The antibody Fv covers a mixed surface on a DUF6894 domain-containing protein from Rhizobiaceae: hydrophobic side chains from strands and a helix, bordered by acidic residues on that helix and a neighbouring loop.

Target sequence: MSRYYFDLRNGDGPLRDEHGIEIGTRSDIVHEVTKILVGLASDELPTTDRATISVKVRDEDGKVLSVSTLFFRHEWIDVR

Starting Fv: VH: EVQLVQSGAEVKKPGASVKVSCKASGYTFTDYRMHWVRQAPGQGLEWIGYINPRRGRTTYRRKFQGRVTMTADTSTSTVYMELSSLRSEDTAVYYCARILTFYHPEAFAYWGQGTLVTVSS VL: DVQVTQSPSSLSASVGDRVTITCRSSQSPLPLLPIGDPSWYLHKPGKAPQLLIYEASKRASGVPDRFSGSGSGTDFTLTISSLQPEDFATYYCQQSYGRLRTFGQGTKVEIK

A model of the two together, with the target as the first chain:
């Protein structure tokens, strides 16, 4: 078990995670990132037609382990 | 240390408006939504809505839509909740609350001391 | 709207007792937008609510280990393994649905 930090970048700028989550395996890190992205999307994306949400995973030493990005775009094609 | 300090108690007549403030300190104000929750006498906690102070975006519970307005002043790190067309059932203690982290948006970790609003004729 | 119901509404207990409070939500009206895992709060008259549990089972900082949360789906439980004098209070669960938040009606834990 180690503590990992989830830094957010969305349309409002960067947000550094100071809390972190205790996680035991690399696959559990991916699961946690996915859960975070889905939660952010459910709270944020319905208010916009275009968004990019990125989450960086840092370990306790500050090393960046991964970056995960969700991109959303909605376009009406039947109205000009 | 995160602190949320609310304005003092208010007494209002039916039909008036009230504006309650919540001054935040100990963290980057624009990084977190601010929620409002109330408790009427003898009743449970009731969620009212939130504001994201970064751009002033709000979400209100349907029953308050049209009567509540939340605003944020980033220069003073202060959120305001205004409730209009007051009725006696709006008598309650009003709390501001901040989430634990941006990815725990349902976890209200920090609370103001509460503001009693009394609506009586 | 999503309904969140606590059980029981009140209970009487003695110091040292094991206390169990349940929180049940209605089904999500949109299957792809699930109801979030609950958070639990302790509330005493004249004081602000205190976060005890978030994400169904995670204890907030400084919360004693006698408080535990469990459950899944629509049914969740707060357990106090050995009730202490400071634990006599009203307890609330709260669940999210998208941007909305709903508190249960509360459970008052009283001294027997």
């Amino acid at each position: 078990m180690s503590r990992y930090y989830f830094d957010l970048r969305n349309g409002d700028g960067p947000l550094r995670d100071e809390h972190g989550i205790e996680i035991g395996t690399r696959s559990d890190i991916v699961h946690e990132v996915t859960k975070i992205l889905v939660g952010l999307a459910s709270d944020e994306l319905p208010t916009t037609d275009r968004a990019t949400i990125s989450v960086k995973v840092r370990d306790e030493d500050g090393k960046v382990l991964s970056v995960s990005t969700l991109f959303f775009r909605h376009e009406w094609i039947d109205v000009r | 240390e995160v602190q949320l300090v609310q304005s003092g108690a208010e007494v209002k007549k039916p039909g008036a408006s009230v504006k309650v403030s919540c001054k935040a300190s100990g963290y980057t104000f624009t990084d977190y939504r601010m929620h409002w929750v109330r408790q009427a006498p003898g009743q449970g906690l009731e969620w009212i809505g939130y504001i994201n102070p970064r751009r002033g975006r709000t979400t209100y519970r349907r029953k308050f839509q049209g009567r509540v307005t939340m605003t944020a002043d980033t220069s003073t790190s202060t959120v305001y909740m205004e409730l209009s067309s007051l009725r006696s059932e709006d008598t309650a203690v009003y709390y501001c609350a901040r989430i634990l982290t941006f990815y725990h948006p349902e976890a209200f970790a920090y609370w103001g001391q509460g503001t009693l609003v009394t609506v009586s004729s | 709207d999503v309904q969140v119901t606590q059980s029981p509404s009140s209970l009487s207990a003695s110091v040292g007792d094991r206390v169990t409070i349940t929180c049940r939500s209605s089904q999500s009206p949109l299957p792809l937008l699930p109801i979030g895992d609950p958070s639990w709060y302790l509330h005493k008259p004249g004081k602000a609510p205190q976060l005890l549990i978030y994400e169904a089972s995670k204890r907030a900082s400084g919360v004693p280990d006698r408080f535990s949360g469990s459950g899944s789906g629509t049914d969740f439980t707060l357990t106090i393994s050995s009730l202490q004098p400071e634990d006599f209070a009203t307890y609330y669960c709260q669940q999210s649905y998208g941007r909305l938040r709903t508190f249960g009606q509360g459970t008052k834990v009283e001294i027997k």

Binder residues carry H: or L: for the heavy or light chain and are numbered sequentially along each; target residues have no prefix. Nothing here was made or assayed, so all structures and outcomes are predictions.

At the start, H:F102 and H:Y103 of CDR-H3 lie on the hydrophobic patch, while H:R33 and H:R55 form salt bridges with D43 and D12. Each variant is compared with its template, the best design so far.

## Variant 1: H:R57V/L:R99Y

H:R57V/L:R99Y gives a predicted loss. In the template, H:R57 of CDR-H2 grazes T47 and L:R99 of CDR-L3 rests against D43. The variant cannot be placed reliably. Removing positive charge near an acidic surface may contribute, but the edits cannot be judged separately.

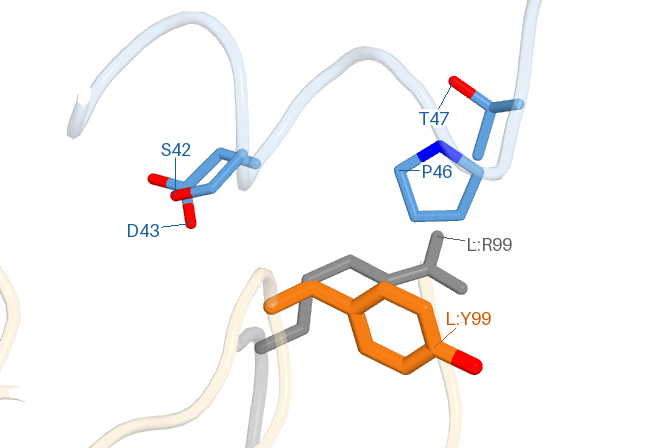
L:R99Y beside S42, D43, P46 and T47, with the old side chain gray, the new one orange and target residues blue. Dashes in these pictures mark polar contacts in a single prediction; the description keeps to bonds found in a majority of the models.

## Variant 2: H:F102L/H:Y103F

With H:F102L/H:Y103F, computed binding goes down sharply. H:F102 originally contacts L8, L15 and L40, while H:Y103 lies against I21 and I36 and hydrogen-bonds to D17 and the G20 backbone. No dependable pose emerges. Although both edits look conservative, together they remove a ring and a hydroxyl, and either could matter.

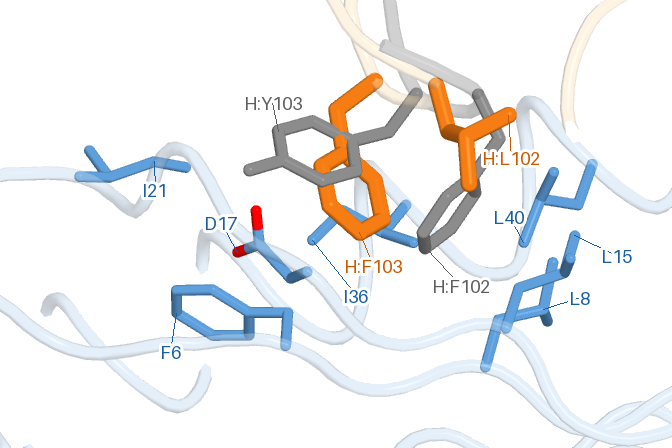
H:F102L/H:Y103F among F6, L8, L15, D17, I21, I36 and L40.

## Variant 3: L:R99D

L:R99D scores below the template. The arginine lies against D43, so an aspartate here probably meets repulsion between carboxylates. That remains an inference, because the variant's placement is uncertain.

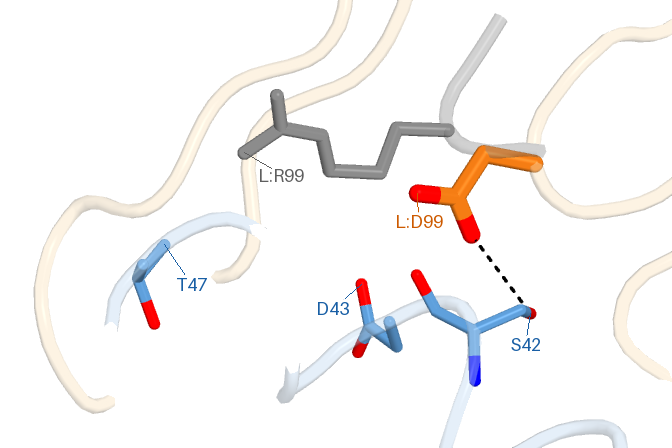
L:R99D near S42, D43 and T47.

## Variant 4: H:F102W/L:R101K

H:F102W/L:R101K leaves computed binding about level. Tryptophan keeps the contacts with L8, L15 and L40, reaches F6 and I36, and hydrogen-bonds to the F6 backbone. Neither residue at L:101 holds a steady contact. There seems to be room for a larger ring, but the added contacts bring no net benefit, and the template stays.

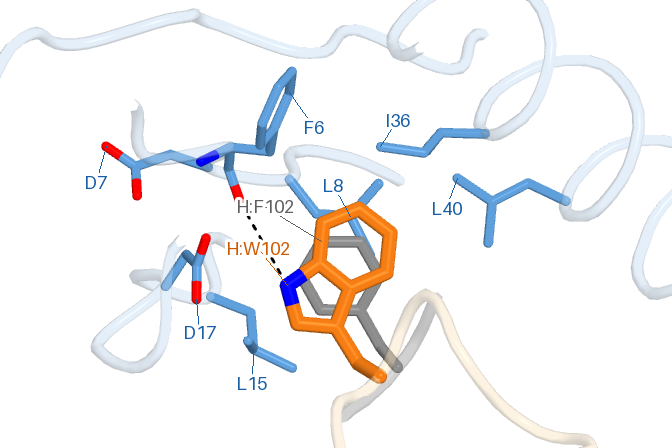
H:F102W with F6, L8, L15, I36 and L40.

## Variant 5: H:Y103W

H:Y103W is expected to hurt. Tyrosine combines packing against I21 and I36 with a hydrogen bond to D17. The bulkier indole, whose donor points differently, probably cannot reproduce this fit, though there is no trustworthy pose to confirm it.

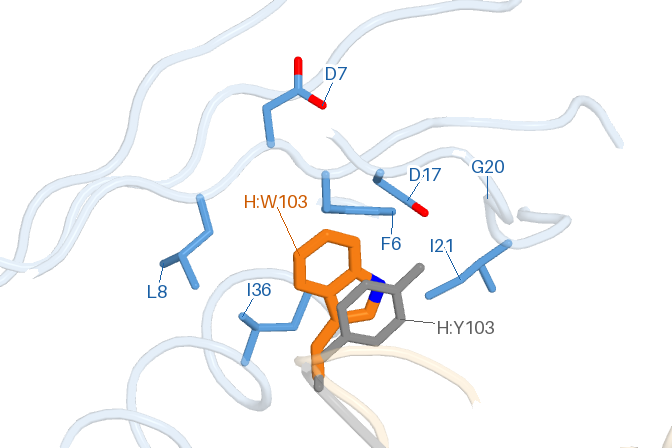
H:Y103W amid F6, D17, G20, I21 and I36.

## Variant 6: H:D31I/H:F102I

H:D31I/H:F102I brings a large predicted loss. H:D31 of CDR-H1 and H:F102 both touch L15 in the template, and the phenylalanine also meets L8 and L40. The new contacts are unresolved. A β-branched side chain may fit poorly at either site, despite being hydrophobic.

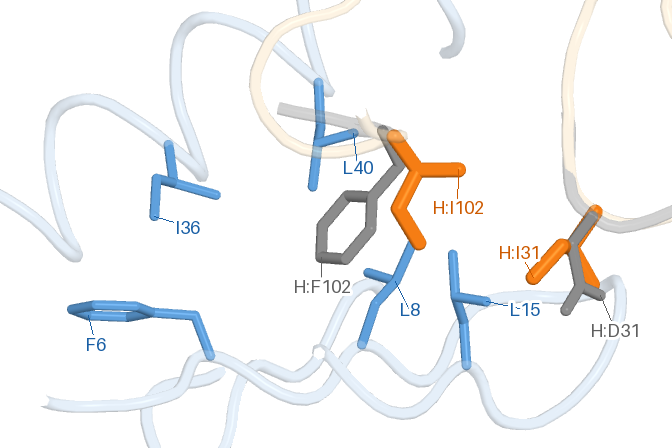
H:D31I/H:F102I laid onto the template's pose, near L8, L15 and L40.

## Variant 7: H:L100I/H:Y103D

H:L100I/H:Y103D scores far below the template. Before the edits, H:L100 leans on H19 and H:Y103 bonds to D17; afterwards, the binding mode is unclear. Aspartate plausibly costs the ring's packing while repelling D17, although the isoleucine may share the blame.

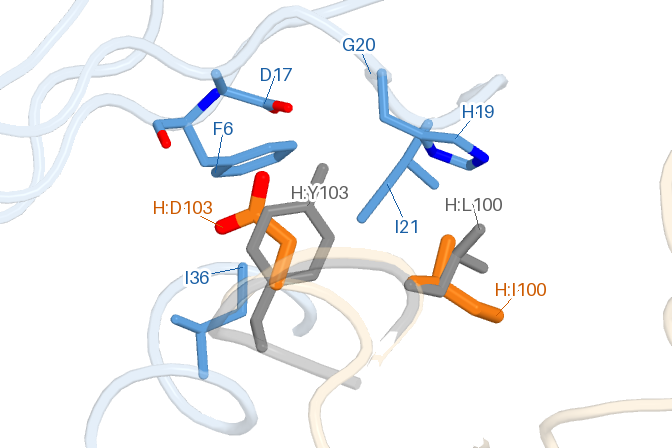
H:L100I/H:Y103D laid onto the template's pose, near D17, H19, I21 and I36.

## Variant 8: L:L33I

L:L33I makes essentially no predicted difference and is not kept. Leucine and isoleucine at this CDR-L1 position both only brush S42, and so light a contact probably cannot discriminate between isomers.

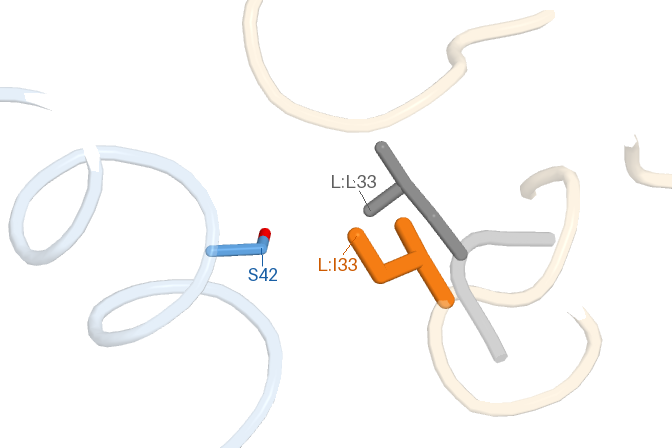
L:L33I next to S42.

## Variant 9: H:P105L

H:P105L gives a predicted gain. The CDR-H3 proline has no lasting contact, whereas leucine reaches L40 and D43 on the helix. H:Y50 also acquires a hydrogen bond to D43. The longer side chain probably extends the hydrophobic interface, and removing proline may let the loop adjust. This variant becomes the template.

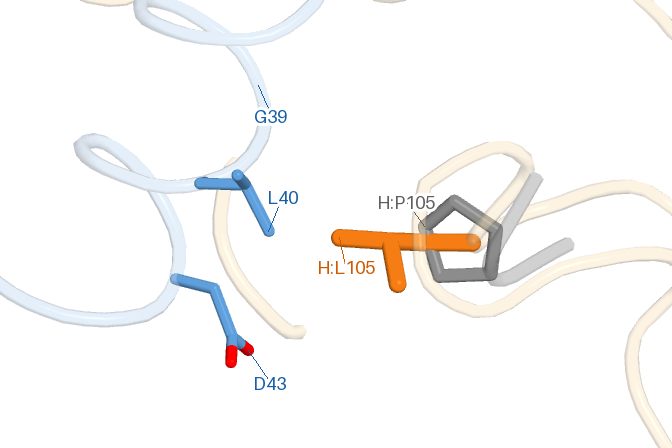
H:P105L beside G39, L40 and D43.

## Variant 10: H:Y103M

Computed binding goes down with H:Y103M. Methionine touches F6, D17 and I36 but loses tyrosine's contact with I21 and its hydrogen bond to D17. New interactions elsewhere, including H:H104 with E32 and L:D37 with K35, do not compensate. The site appears to prefer a ring with a polar tip.

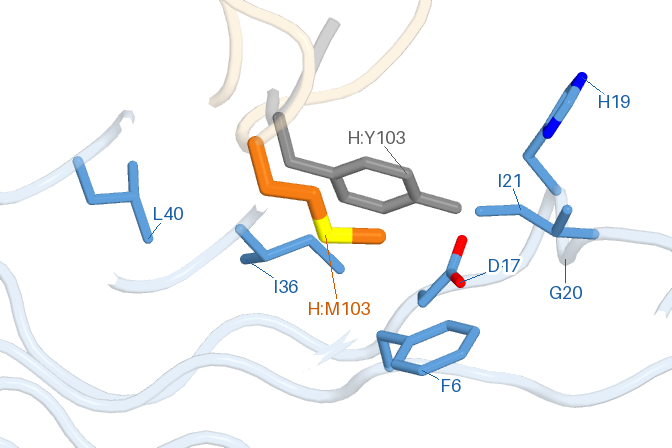
H:Y103M among F6, D17, I21 and I36.

## Variant 11: L:P34V

L:P34V scores about level with the template. Neither proline nor valine at this CDR-L1 position engages the target consistently, which may explain the indifference. The proline stays.

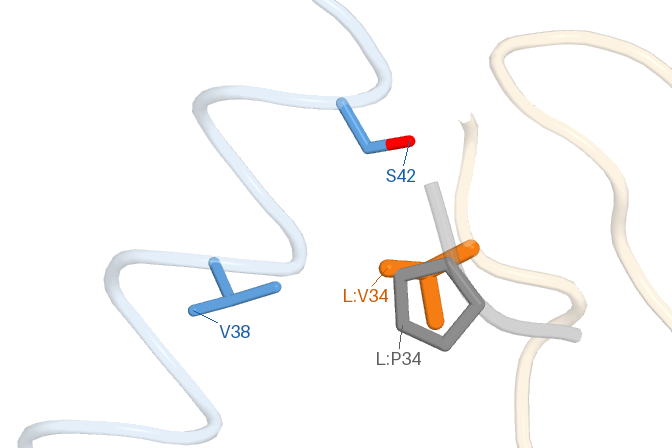
L:P34V near V38 and S42.

## Variant 12: H:F102P

H:F102P is expected neither to help nor to hurt. In the current template, phenylalanine contacts L8, L15, R16 and D17; proline retains only L15. H:Y103 picks up L8, while the salt bridge from H:R55 to D12 disappears. The contacts do not readily explain this tolerance, but an aromatic ring at H:102 seems dispensable in this background. The edit is not carried forward.

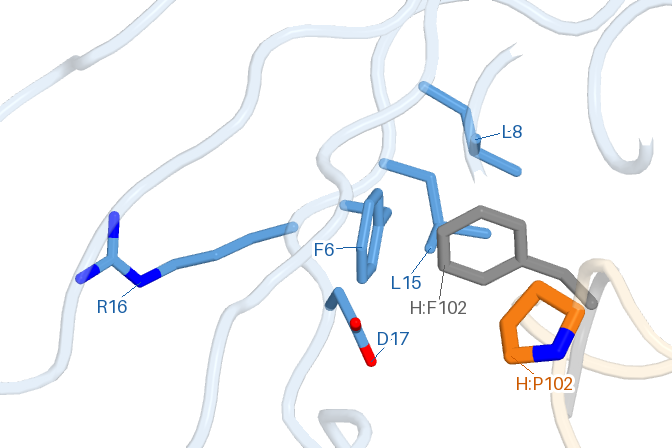
H:F102P with L8, L15, R16 and D17.

## Variant 13: H:R33K/H:R55K

Computed binding holds steady with H:R33K/H:R55K. The lysines preserve the salt bridges to D43 and D12, respectively, and H:L105 gains a contact with G39. Either basic side chain appears adequate at these positions, and the template keeps its arginines.

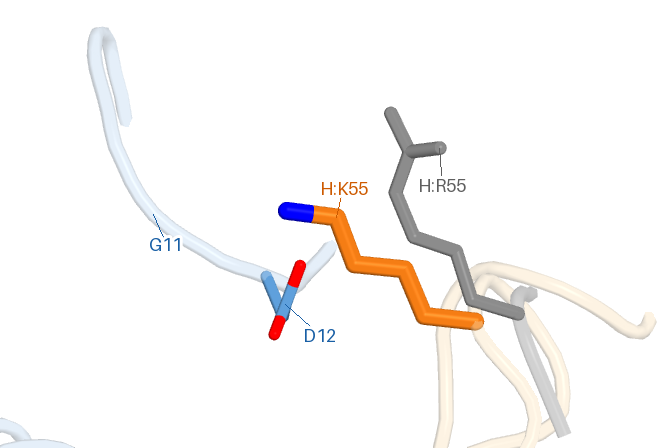
H:R55K beside G11 and D12.

## Variant 14: L:G36L/L:R99G

L:G36L/L:R99G scores above the template. In CDR-L1, leucine settles against G39 and S42, where glycine had no stable contact. In CDR-L3, L:G99 gives up the arginine's packing against D43 and T47 and forms a backbone-to-backbone hydrogen bond with S42. The bond from H:Y50 to D43 is lost. Added packing, a closer backbone approach or both could account for the result. The pair enters the template.

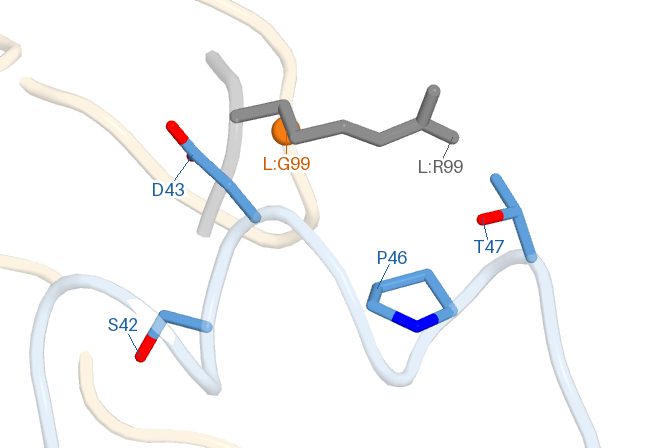
L:R99G near S42, D43, P46 and T47.

## Variant 15: H:E106H

Computed binding goes up with H:E106H. The CDR-H3 glutamate makes no persistent contact, but histidine sits against G39 and hydrogen-bonds to its backbone and to D43. Neighbours adjust: H:Y103 gains F6 and loses its bond to G20, while L:L36 leaves G39. Lacking a side chain, G39 probably offers the ring access to the helix backbone, and removing a negative charge near D43 may also help. The edit is kept.

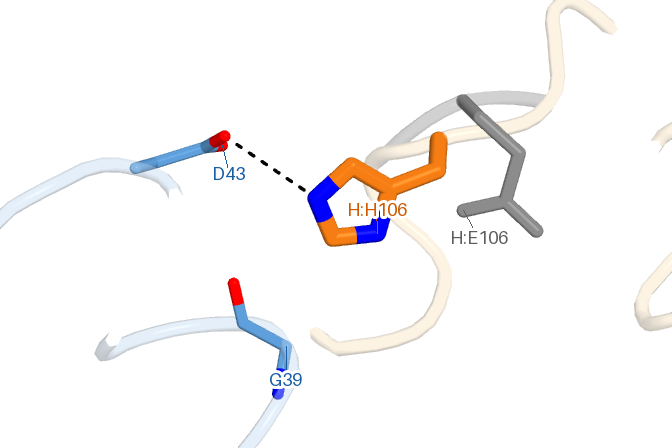
H:E106H with G39 and D43.

## Variant 16: L:L36R

L:L36R produces a predicted loss. Leucine rests on S42, whereas arginine forms a salt bridge with E32 and presses against the like-charged K35. Meanwhile, H:L105 loses D43, H:H106 loses its bond to G39, and H:Y103 loses F6. Repulsion and the disturbed CDR-H3 contacts plausibly outweigh the new salt bridge, and the leucine remains.

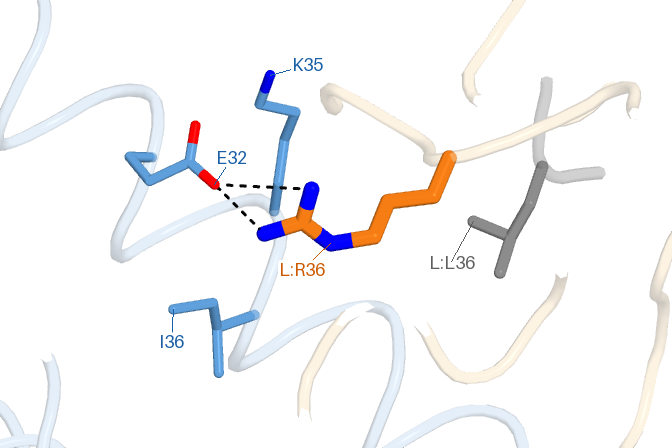
L:L36R near E32, K35 and I36, with the template laid onto the variant's pose.

## What this target wants

The best design carries H:P105L/H:E106H/L:G36L/L:R99G. It scores far above the start, and its interface is predicted with confidence.

Final Fv: VH: EVQLVQSGAEVKKPGASVKVSCKASGYTFTDYRMHWVRQAPGQGLEWIGYINPRRGRTTYRRKFQGRVTMTADTSTSTVYMELSSLRSEDTAVYYCARILTFYHLHAFAYWGQGTLVTVSS VL: DVQVTQSPSSLSASVGDRVTITCRSSQSPLPLLPILDPSWYLHKPGKAPQLLIYEASKRASGVPDRFSGSGSGTDFTLTISSLQPEDFATYYCQQSYGGLRTFGQGTKVEIK

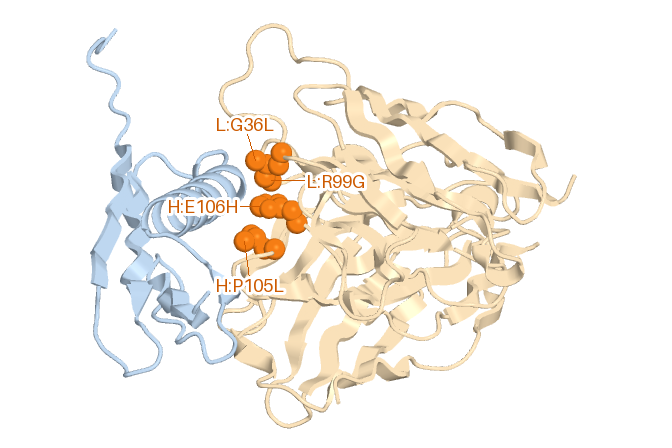
The final complex, with the target pale blue, the binder pale orange and side chains that differ from the start as orange spheres.

The predictions favor tyrosine at H:103, packed against F6, I21 and I36 and hydrogen-bonded to D17; every variant replacing it scores lower. H:102 is more permissive: variants with tryptophan or proline hold level, and the large losses with leucine or isoleucine each involve another edit.

The predicted gains lie along the helix from G39 to D43. They favor leucine at H:105 to cover L40, a hydrogen-bonding histidine at H:106, and leucine at L:36 paired with glycine at L:99 around S42. Basic residues in CDR-H1 and CDR-H2 complement D43 and D12, with lysine serving about as well as arginine at H:33 and H:55.

The predictions argue against an acid at L:99 beside D43 and an arginine at L:36 beside K35. Overall, they favor new packing and hydrogen bonds on the helix that leave H:Y103 anchored to D17.